The target was a TIGR03667 family PPOX class F420-dependent oxidoreductase from Chloroflexota.

Target sequence: MPLLHVYDDRCLQCRWRRDSSEGCGGDRGREDENNCMIDFNSKLGRLAKKHIKSEYFIWLTTVDSTGTPQPRPVWFVWEDDSFLMYSQAKAHKLKHIQRNPQVALHFNTEDDLGEERIIIFSGEAKIDEHCPPAEKNRAYMKKYKSGIARLGATPEQFGNEYSVAVRITPTKLRG

Starting nanobody, numbered sequentially along its chain: DVQLQASGGGSVQAGGSLRLSCVASQNIDDFQSMGWYRQVPGSQRERVALIFGGSTNYAGSVEGRFTISRDNAKNSIYLQMNNLKPEDSAVYYCRAAGFGEYWGQGTQVTVSS

The two are predicted to dock like this:
């Protein structure tokens, strides 16, 4: 019984497609073998980049210890070809990610004109111990300083509470 | 759908104490902040006390007299109000905030001279 995921080169738009032979063309072959590069210059890729730039939050789905998908909205910025988010150390999603780093991300499907916009990523999540705290991340503060204030917190209080940086490298894009 | 039920208000003489309770319809760990606000008719609601993570913040007028706390097992936050003054008379509202903002219906506190 063939699995659809056995066709990893059928992900949405790898930078270029080739037969199943080795030689993804990278001198970093392990990363190239384990990762289907998303073509952000495709029609879907450009739409995805537009939403990455404009959207306030994204839905993160993690898998819990029983194999159950658990979605929740998260604040994020895009940097270093990845999603960056900050989490409380006690958050359930961190336990999920440490057990199973495979995650999904999606945006809401509605725009102001009623057009459906389906943008779904698969990705691999990891804790990034080298990121600055949230209050010292300029892009994050530019995006979320007013939201942090509405919670009644200072940037420093927020950074102390949301102290764990999680980086998610997208591996597939579909829509 | 988040619902917050505030209770524990009433009438008390100056110098007395009251304890307000706010019960949420879901696990309060799901909210990024929770707190108490109060409003006198004709005025804007003012923040009284707030819990954000491990931090608490108080309005200067209540610091040292009021204590906010939470009990995750009961999905509740509390406001212990000691040494009450007539100027503490107001409708007290609980608030929970995260990706949305939710308010309780309020509970009246009246402090007599």
């Amino acid at each position: 019984m063939p699995l659809l995921h056995v066709y990893d080169d059928r992900c949405l738009q790898c930078r270029w497609r080739r037969d199943s032979s080795e030689g993804c063309g990278g001198d970093r072959g392990r990363e190239d073998e384990n990762n289907c590069m998303i073509d952000f210059n495709s029609k879907l890729g450009r739409l995805a980049k537009k939403h990455i730039k404009s959207e306030y939050f994204i839905w993160l789905t993690t898998v819990d210890s029983t194999g159950t998908p658990q979605p929740r909205p998260v604040w994020f910025v895009w940097e270093d070809d990845s999603f960056l988010m900050y989490s409380q150390a006690k958050a359930h999603k961190l336990k999920h990610i440490q057990r199973n780093p495979q995650v999904a991300l999606h945006f809401n499907t509605e725009d102001d004109l009623g057009e459906e916009r389906i943008i779904i990523f698969s990705g691999e999540a990891k804790i990034d111990e080298h990121c600055p705290p949230a209050e010292k991340n300029r892009a994050y503060m530019k995006k979320y300083k007013s939201g942090i204030a509405r919670l009644g917190a200072t940037p420093e209080q927020f950074g102390n509470e949301y102290s764990v940086a999680v980086r998610i490298t997208p591996t597939k894009l579909r829509g | 759908d988040v619902q917050l039920q505030a209770s524990g208000g009433g009438s008390v003489q100056a110098g007395g104490s009251l304890r307000l309770s706010c019960v949420a319809s879901q696990n309060i760990d799901d909210f990024q902040s929770m707190g108490w606000y109060r409003q006198v008719p004709g005025s804007q609601r003012e923040r009284v006390a707030l819990i954000f993570g491990g931090s608490t913040n108080y309005a200067g007028s209540v610091e040292g007299r009021f204590t906010i706390s939470r009990d995750n097992a009961k999905n509740s936050i509390y406001l212990q109000m000691n040494n009450l003054k007539p100027e503490d008379s107001a409708v007290y509202y609980c608030r929970a905030a995260g990706f949305g903002e939710y308010w309780g219906q309020g509970t009246q506190v009246t402090v007599s001279s």

All structures and outcomes reflect a prediction model's view of the interface, and none was measured in a laboratory.

## Trial 1: positions 32 and 98

The first mutant, p.Gln32Met + p.Gly98Arg, was classified as affinity-enhancing in the prediction. In CDR1, Gln32 had rested against the target's Leu151 and Tyr162. Methionine kept these contacts and added Phe158, plausibly because a flexible, nonpolar chain suited this hydrophobic group better than an amide. In CDR3, Arg98 only grazed the target's Leu151, as glycine had. The trial did not separate the changes, and both were carried forward.

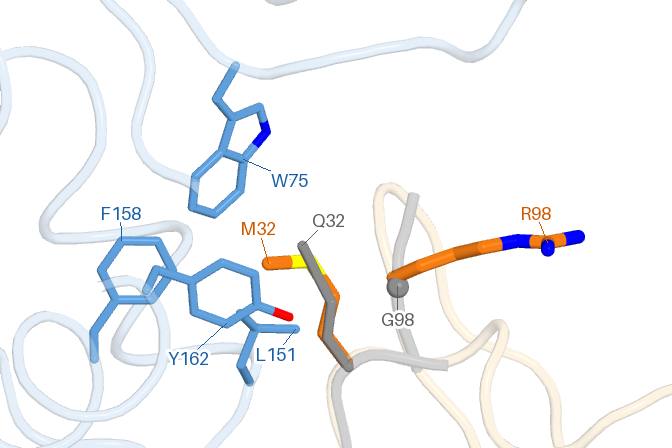
p.Gln32Met + p.Gly98Arg, with old side chains in gray, new ones in orange, and the target's Trp75, Leu151, Phe158 and Tyr162 in blue. Dashes in these pictures mark polar contacts in a single prediction; the text goes by what most predictions agree on, which may be fewer bonds.

## Trial 2: position 53

The p.Gly53Lys variant was predicted to bind more weakly than the best design so far. Lysine in CDR2 lay against the target's Glu161, which glycine had only brushed, but formed no salt bridge. The binder's Gly54 lost its backbone hydrogen bond to Glu161, and Met32 lost the target's Phe158. These losses may have outweighed the new contact, and the change was set aside.

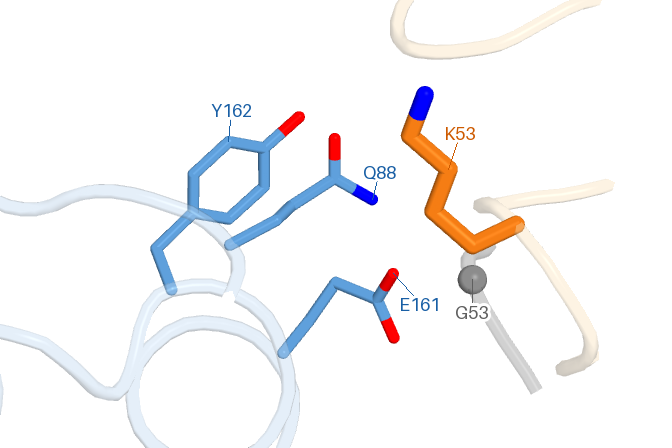
p.Gly53Lys beside the target's Gln88, Glu161 and Tyr162.

## Trial 3: positions 32 and 99

With p.Met32Leu + p.Phe99Leu, the binder's predicted hold loosened greatly. Leu32 no longer reached the target's Phe158. In CDR3, Phe99 had covered the target's Pro73, Val74 and Trp75 and made a backbone hydrogen bond to Arg150, whereas Leu99 met only Phe57 and Pro73. Both sites stayed hydrophobic, which suggested that shape also mattered. Neither change was kept.

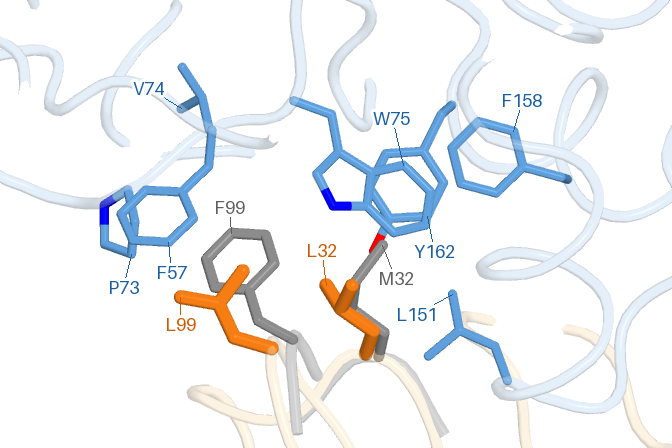
p.Met32Leu + p.Phe99Leu with the target's Phe57, Pro73, Val74, Trp75, Leu151, Phe158 and Tyr162.

## Trial 4: positions 53 and 99

In the modelled complex, p.Gly53Lys + p.Phe99Pro was affinity-enhancing. Pro99 gave up the hydrogen bond to the target's Arg150 but retained Pro73, Val74 and Trp75 and added Phe57. The binder's Met32 gained the target's Trp75, and Arg98 gained Pro73, although Arg95 now lay near the like charge of the target's Arg150. Lys53 again met the target's Glu161, and Gly54 again lost its hydrogen bond.

Since the lysine alone had been unfavorable, the gain appeared to depend on proline, whose compact ring may have stiffened CDR3 against the nonpolar patch. This pair was carried forward.

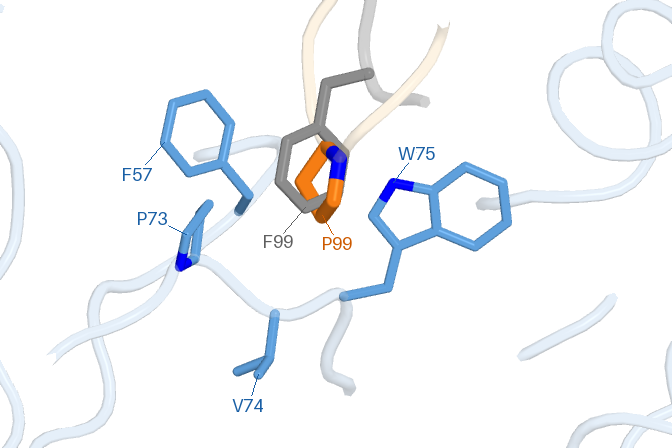
p.Phe99Pro with the target's Phe57, Pro73, Val74 and Trp75.

## Trial 5: position 57

For this binder, p.Asn57Asp was predicted to be roughly binding-neutral. Both side chains at this CDR2 position rested on the target's Gly152, and the binder's Leu50 picked up a contact with Leu151. The similarly sized aspartate formed no salt bridge, so its charge apparently mattered little. Asn57 was retained.

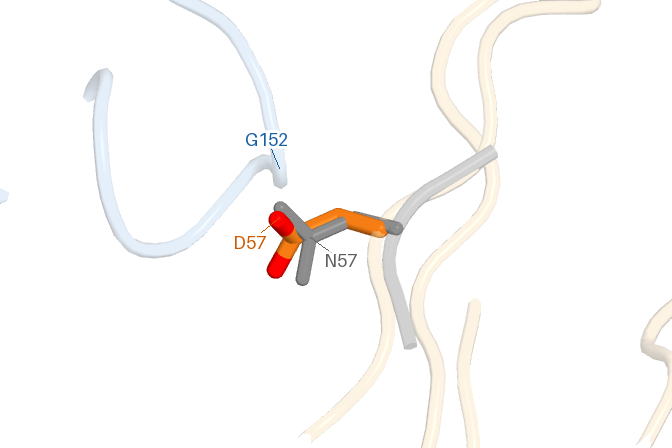
p.Asn57Asp beside the target's Gly152.

## Trial 6: positions 52 and 53

The combination p.Phe52Leu + p.Lys53Gly greatly weakened predicted binding. In CDR2, Phe52 had spanned the target's Leu151, Ala153, Gln157, Phe158, Glu161 and Tyr162. Leucine kept only Leu151 and Glu161, while Gly53 merely skimmed Gln88 and Glu161.

The binder shifted, and its Ser33 lost a hydrogen bond to the backbone of the target's Leu151. A contact from the binder's Asp29 to His92, and backbone hydrogen bonds from Met32 to Tyr162 and Gly54 to Glu161, apparently could not compensate. Both changes were dropped.

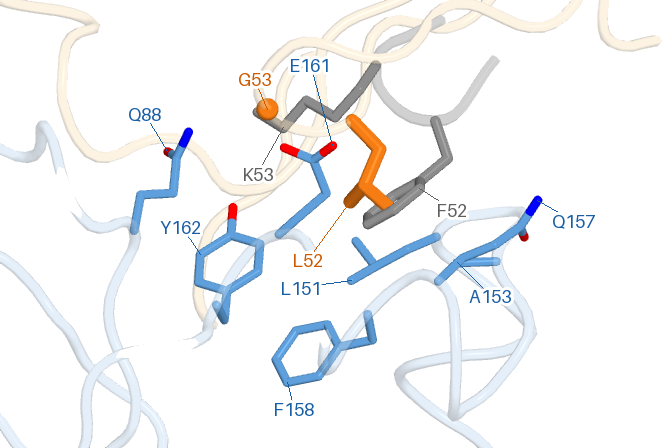
p.Phe52Leu + p.Lys53Gly with the target's Gln88, Leu151, Ala153, Gln157, Phe158, Glu161 and Tyr162.

## Trial 7: positions 50 and 101

The mutant p.Leu50Phe + p.Glu101Asp was classified as affinity-reducing by the prediction. Phe50 in CDR2 added the target's Leu151 to the existing contact with Gly152. In CDR3, Glu101 had formed a salt bridge with the target's Arg150, but aspartate, shorter by a methylene group, made no stable contact. The lost bridge was a plausible cause, although neither change was tested alone. The pair was discarded.

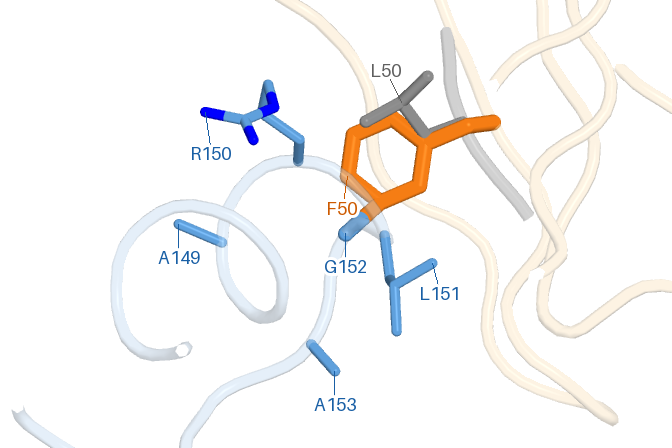
p.Leu50Phe beside the target's Ala149, Arg150, Leu151, Gly152 and Ala153.

## Trial 8: position 33

The p.Ser33Asp variant was expected to bind far more weakly than the best design so far. Ser33 in CDR1 had sat against the target's Leu151 and hydrogen-bonded to its backbone. With aspartate, the binder could not be placed reliably, so no new contacts could be read. A larger side chain that normally cannot donate a hydrogen bond probably fitted this site poorly. Serine stayed.

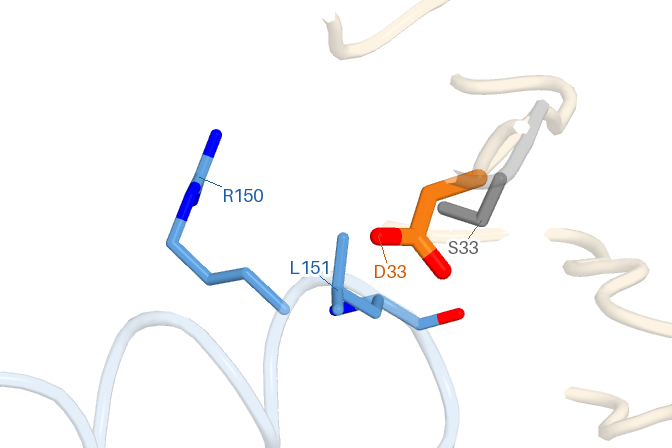
p.Ser33Asp laid onto the earlier design's pose, with the target's Arg150 and Leu151.

## Trial 9: positions 95 and 99

With p.Arg95Tyr + p.Pro99Val, the computed hold on the target loosened. At the base of CDR3, Tyr95 preserved the hydrogen bond to the backbone of the target's Arg150, lay against that residue and removed the like-charge pairing. Val99 kept proline's contacts and added a backbone hydrogen bond to the target's Trp75. The binder's Tyr37, Leu50 and Glu101 also gained contacts with the target's Arg150 or Leu151.

However, Met32 lost the target's Phe158, and Arg98 lost Pro73. On balance, the contacts did not clearly explain the decline. Neither change was adopted.

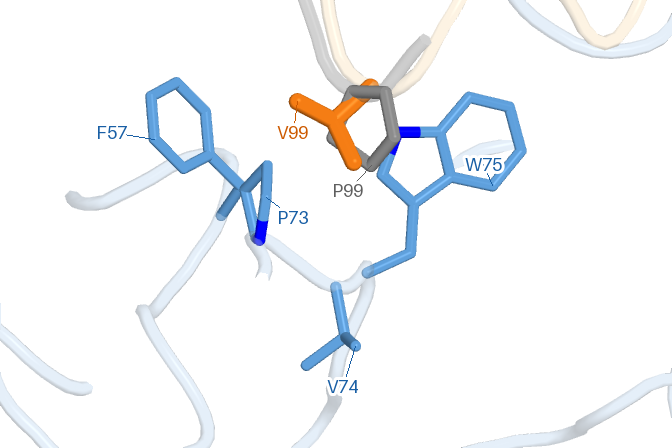
p.Pro99Val with the target's Phe57, Pro73, Val74 and Trp75.

## Trial 10: position 52

In complex with the target, p.Phe52Leu alone was predicted to be affinity-reducing. In place of the aromatic ring's broad footprint, leucine touched only the target's Gly152 and Ala153. The binder shifted, and its Asp29 and Asp30 formed salt bridges with the target's Lys90. Meanwhile, Met32, Ser33 and Arg98 lost their packing against the target's Trp75, Leu151 and Pro73, respectively. The ring thus seemed to anchor the binder's position, and it was retained.

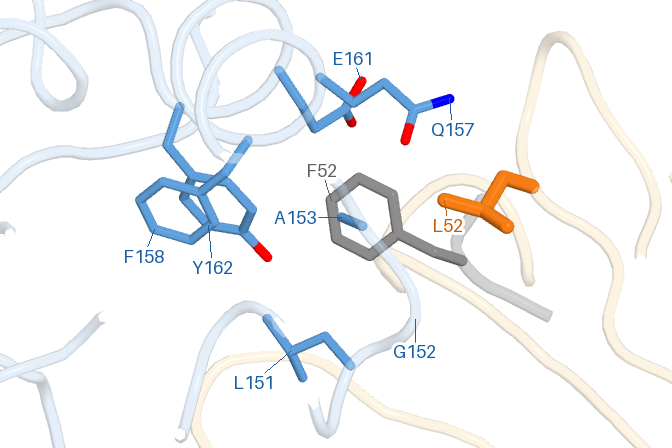
p.Phe52Leu with the target's Leu151, Gly152, Ala153, Gln157, Phe158, Glu161 and Tyr162.

## Trial 11: position 98

For this binder, p.Arg98Gly helped predicted binding. Arginine's contact with the target's Pro73 disappeared, and glycine only brushed Trp75 and Leu151, but the binder's neighboring Pro99 gained a backbone hydrogen bond to Trp75. Glycine's small size and backbone freedom may have let CDR3 settle more closely. This reversion was carried forward, and it suggested that methionine had supplied the benefit in trial 1.

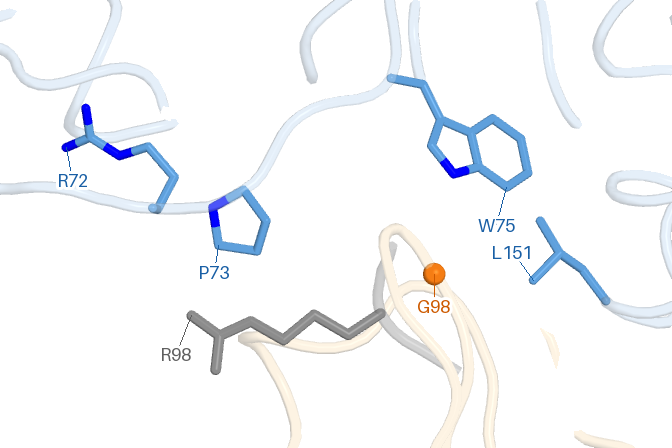
p.Arg98Gly with the target's Arg72, Pro73, Trp75 and Leu151.

## Trial 12: position 99

The change p.Pro99Lys sharply weakened modelled binding. Proline had rested on the target's Phe57, Pro73, Val74 and Trp75, whereas lysine found no lasting partner, probably because its charge was ill suited to that nonpolar surface. The binder moved, gaining CDR2 contacts with the target's Gly152 and Gln157. Its Met32 lost the target's Trp75 and Phe158, and Ser33 no longer lay against Leu151. Proline was kept.

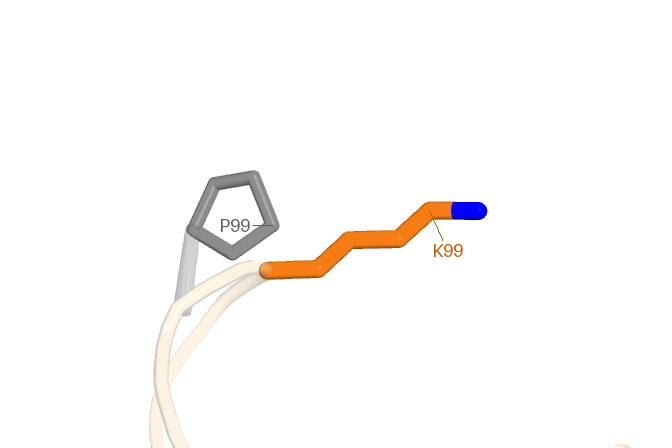
p.Pro99Lys with the old binder laid onto the new pose, where no target residue was close enough to be drawn.

## Trial 13: position 32

The mutant p.Met32Leu was classified as strongly affinity-reducing in the prediction. Methionine had reached the target's Trp75, Leu151, Phe158 and Tyr162, but leucine kept only Tyr162. The effect spread, as the binder's Phe52 lost the target's Tyr162 and Pro99 lost Phe57 and Val74. The shorter, branched chain apparently could not fill the space that methionine occupied, consistent with trial 3. The change was rejected.

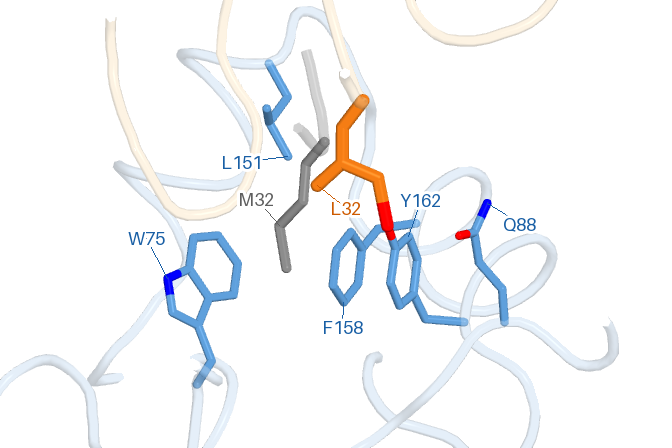
p.Met32Leu with the target's Trp75, Gln88, Leu151, Phe158 and Tyr162.

## Trial 14: position 99

Compared with the best design so far, the p.Pro99Arg variant was predicted to bind much more weakly. Like lysine, arginine held none of proline's contacts, and the binder shifted to make the same new CDR2 contacts. Its Met32 came away from the target's Trp75, Leu151 and Phe158. This supported the inference that the patch did not accommodate a long, positively charged side chain, and proline remained.

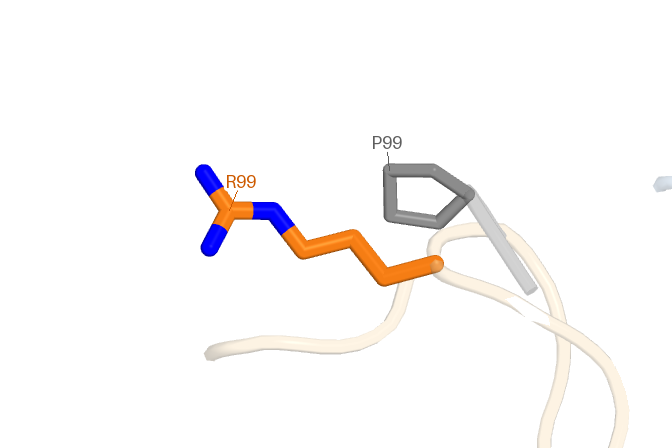
p.Pro99Arg with the old binder laid onto the new pose, with no target residue near enough to be drawn.

## Trial 15: position 33

With p.Ser33Ile, the binder's expected hold loosened drastically. No dependable arrangement of the complex emerged. Isoleucine might have seemed a good partner for the target's Leu151, but it added bulk and lacked the hydroxyl for bonding to that residue's backbone. Charge alone therefore seemed unlikely to account for this position's sensitivity. Ser33 was retained.

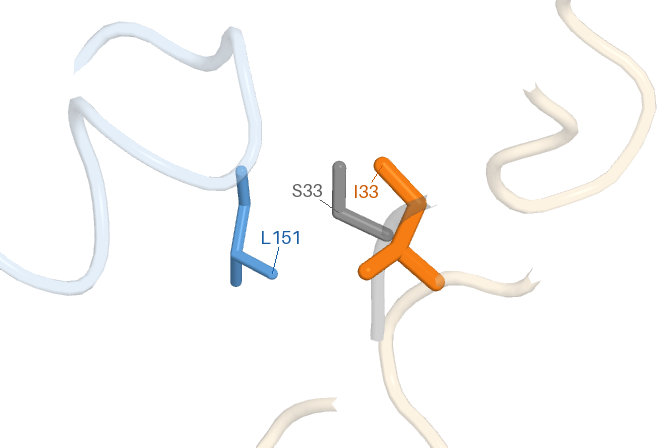
p.Ser33Ile beside the target's Leu151.

## Trial 16: position 52

For the modelled complex, p.Phe52Tyr was an affinity-reducing change. Tyrosine preserved most of phenylalanine's contacts but lost the target's Phe158. Its hydroxyl gained no hydrogen bond to the target and may have displaced the ring slightly. Together with the leucine result, this suggested a site closely matched to phenylalanine, which was kept.

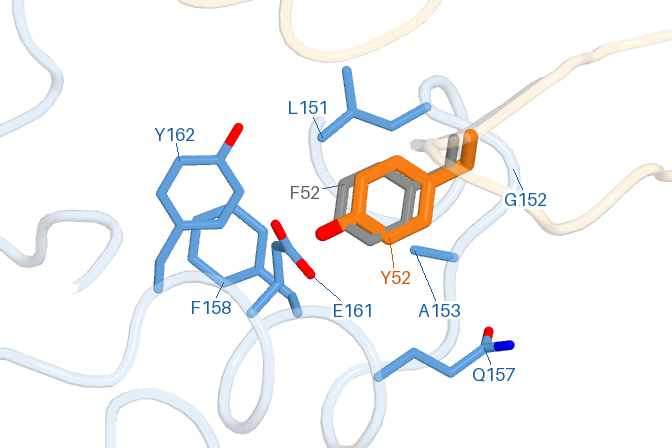
p.Phe52Tyr with the target's Leu151, Gly152, Ala153, Gln157, Phe158, Glu161 and Tyr162.

## Trial 17: positions 33 and 101

For this binder, p.Ser33Val + p.Glu101Ala severely hindered predicted binding. The model could not position the binder with confidence. Valine lacked the hydroxyl that had bonded to the backbone of the target's Leu151, and alanine could not form the salt bridge to Arg150. The result resembled the other substitutions of Ser33, but the two effects could not be separated. Neither change was kept.

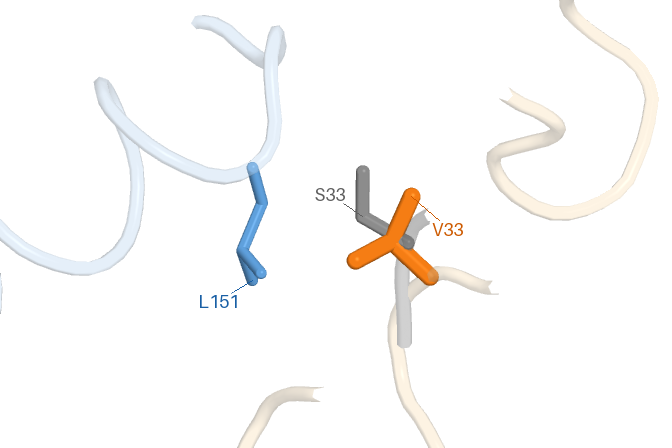
p.Ser33Val beside the target's Leu151.

## The final design and the target's preferences

The best design overall came from trial 11 and differed from the start by p.Gln32Met + p.Gly53Lys + p.Phe99Pro. It was predicted to bind far better than the starting nanobody, and its interface was modelled with confidence.

Final sequence: DVQLQASGGGSVQAGGSLRLSCVASQNIDDFMSMGWYRQVPGSQRERVALIFKGSTNYAGSVEGRFTISRDNAKNSIYLQMNNLKPEDSAVYYCRAAGPGEYWGQGTQVTVSS

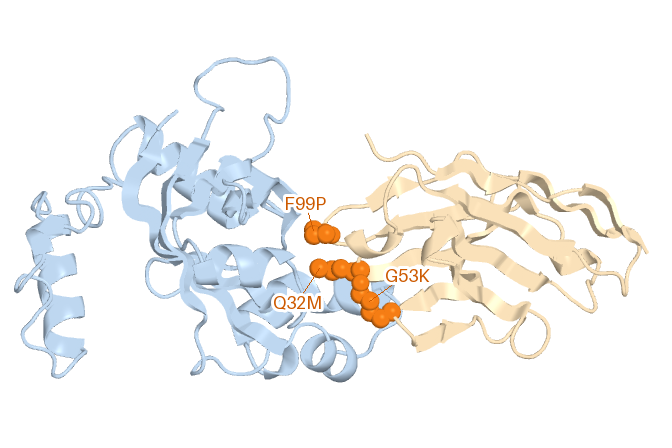
The final complex, with the target in pale blue, the binder in pale orange, and side chains that differed from the start as orange spheres.

The predictions favored closely fitted nonpolar side chains at binder positions 32, 52 and 99. Flexible, unbranched Met32 linked the target's Trp75 to Leu151, Phe158 and Tyr162. Phe52 lay across the largely helical surface from the target's Leu151 to Tyr162. Compact Pro99 covered the target's Phe57 and Pro73 to Trp75, and did better with glycine than arginine before it.

Among polar residues, the predictions favored small, hydroxyl-bearing Ser33 against the backbone of the target's Leu151. The binder's Arg95 and Glu101 engaged the backbone and charge of the target's Arg150, although neither was varied alone. Lys53 was adopted only alongside Pro99, and position 57 tolerated either asparagine or aspartate.

The predictions disfavored leucine at binder position 32, the larger replacements tried at 33, leucine or tyrosine at 52, and lysine or arginine at 99. Added peripheral contacts, even salt bridges, did not make up for a disturbed hydrophobic center.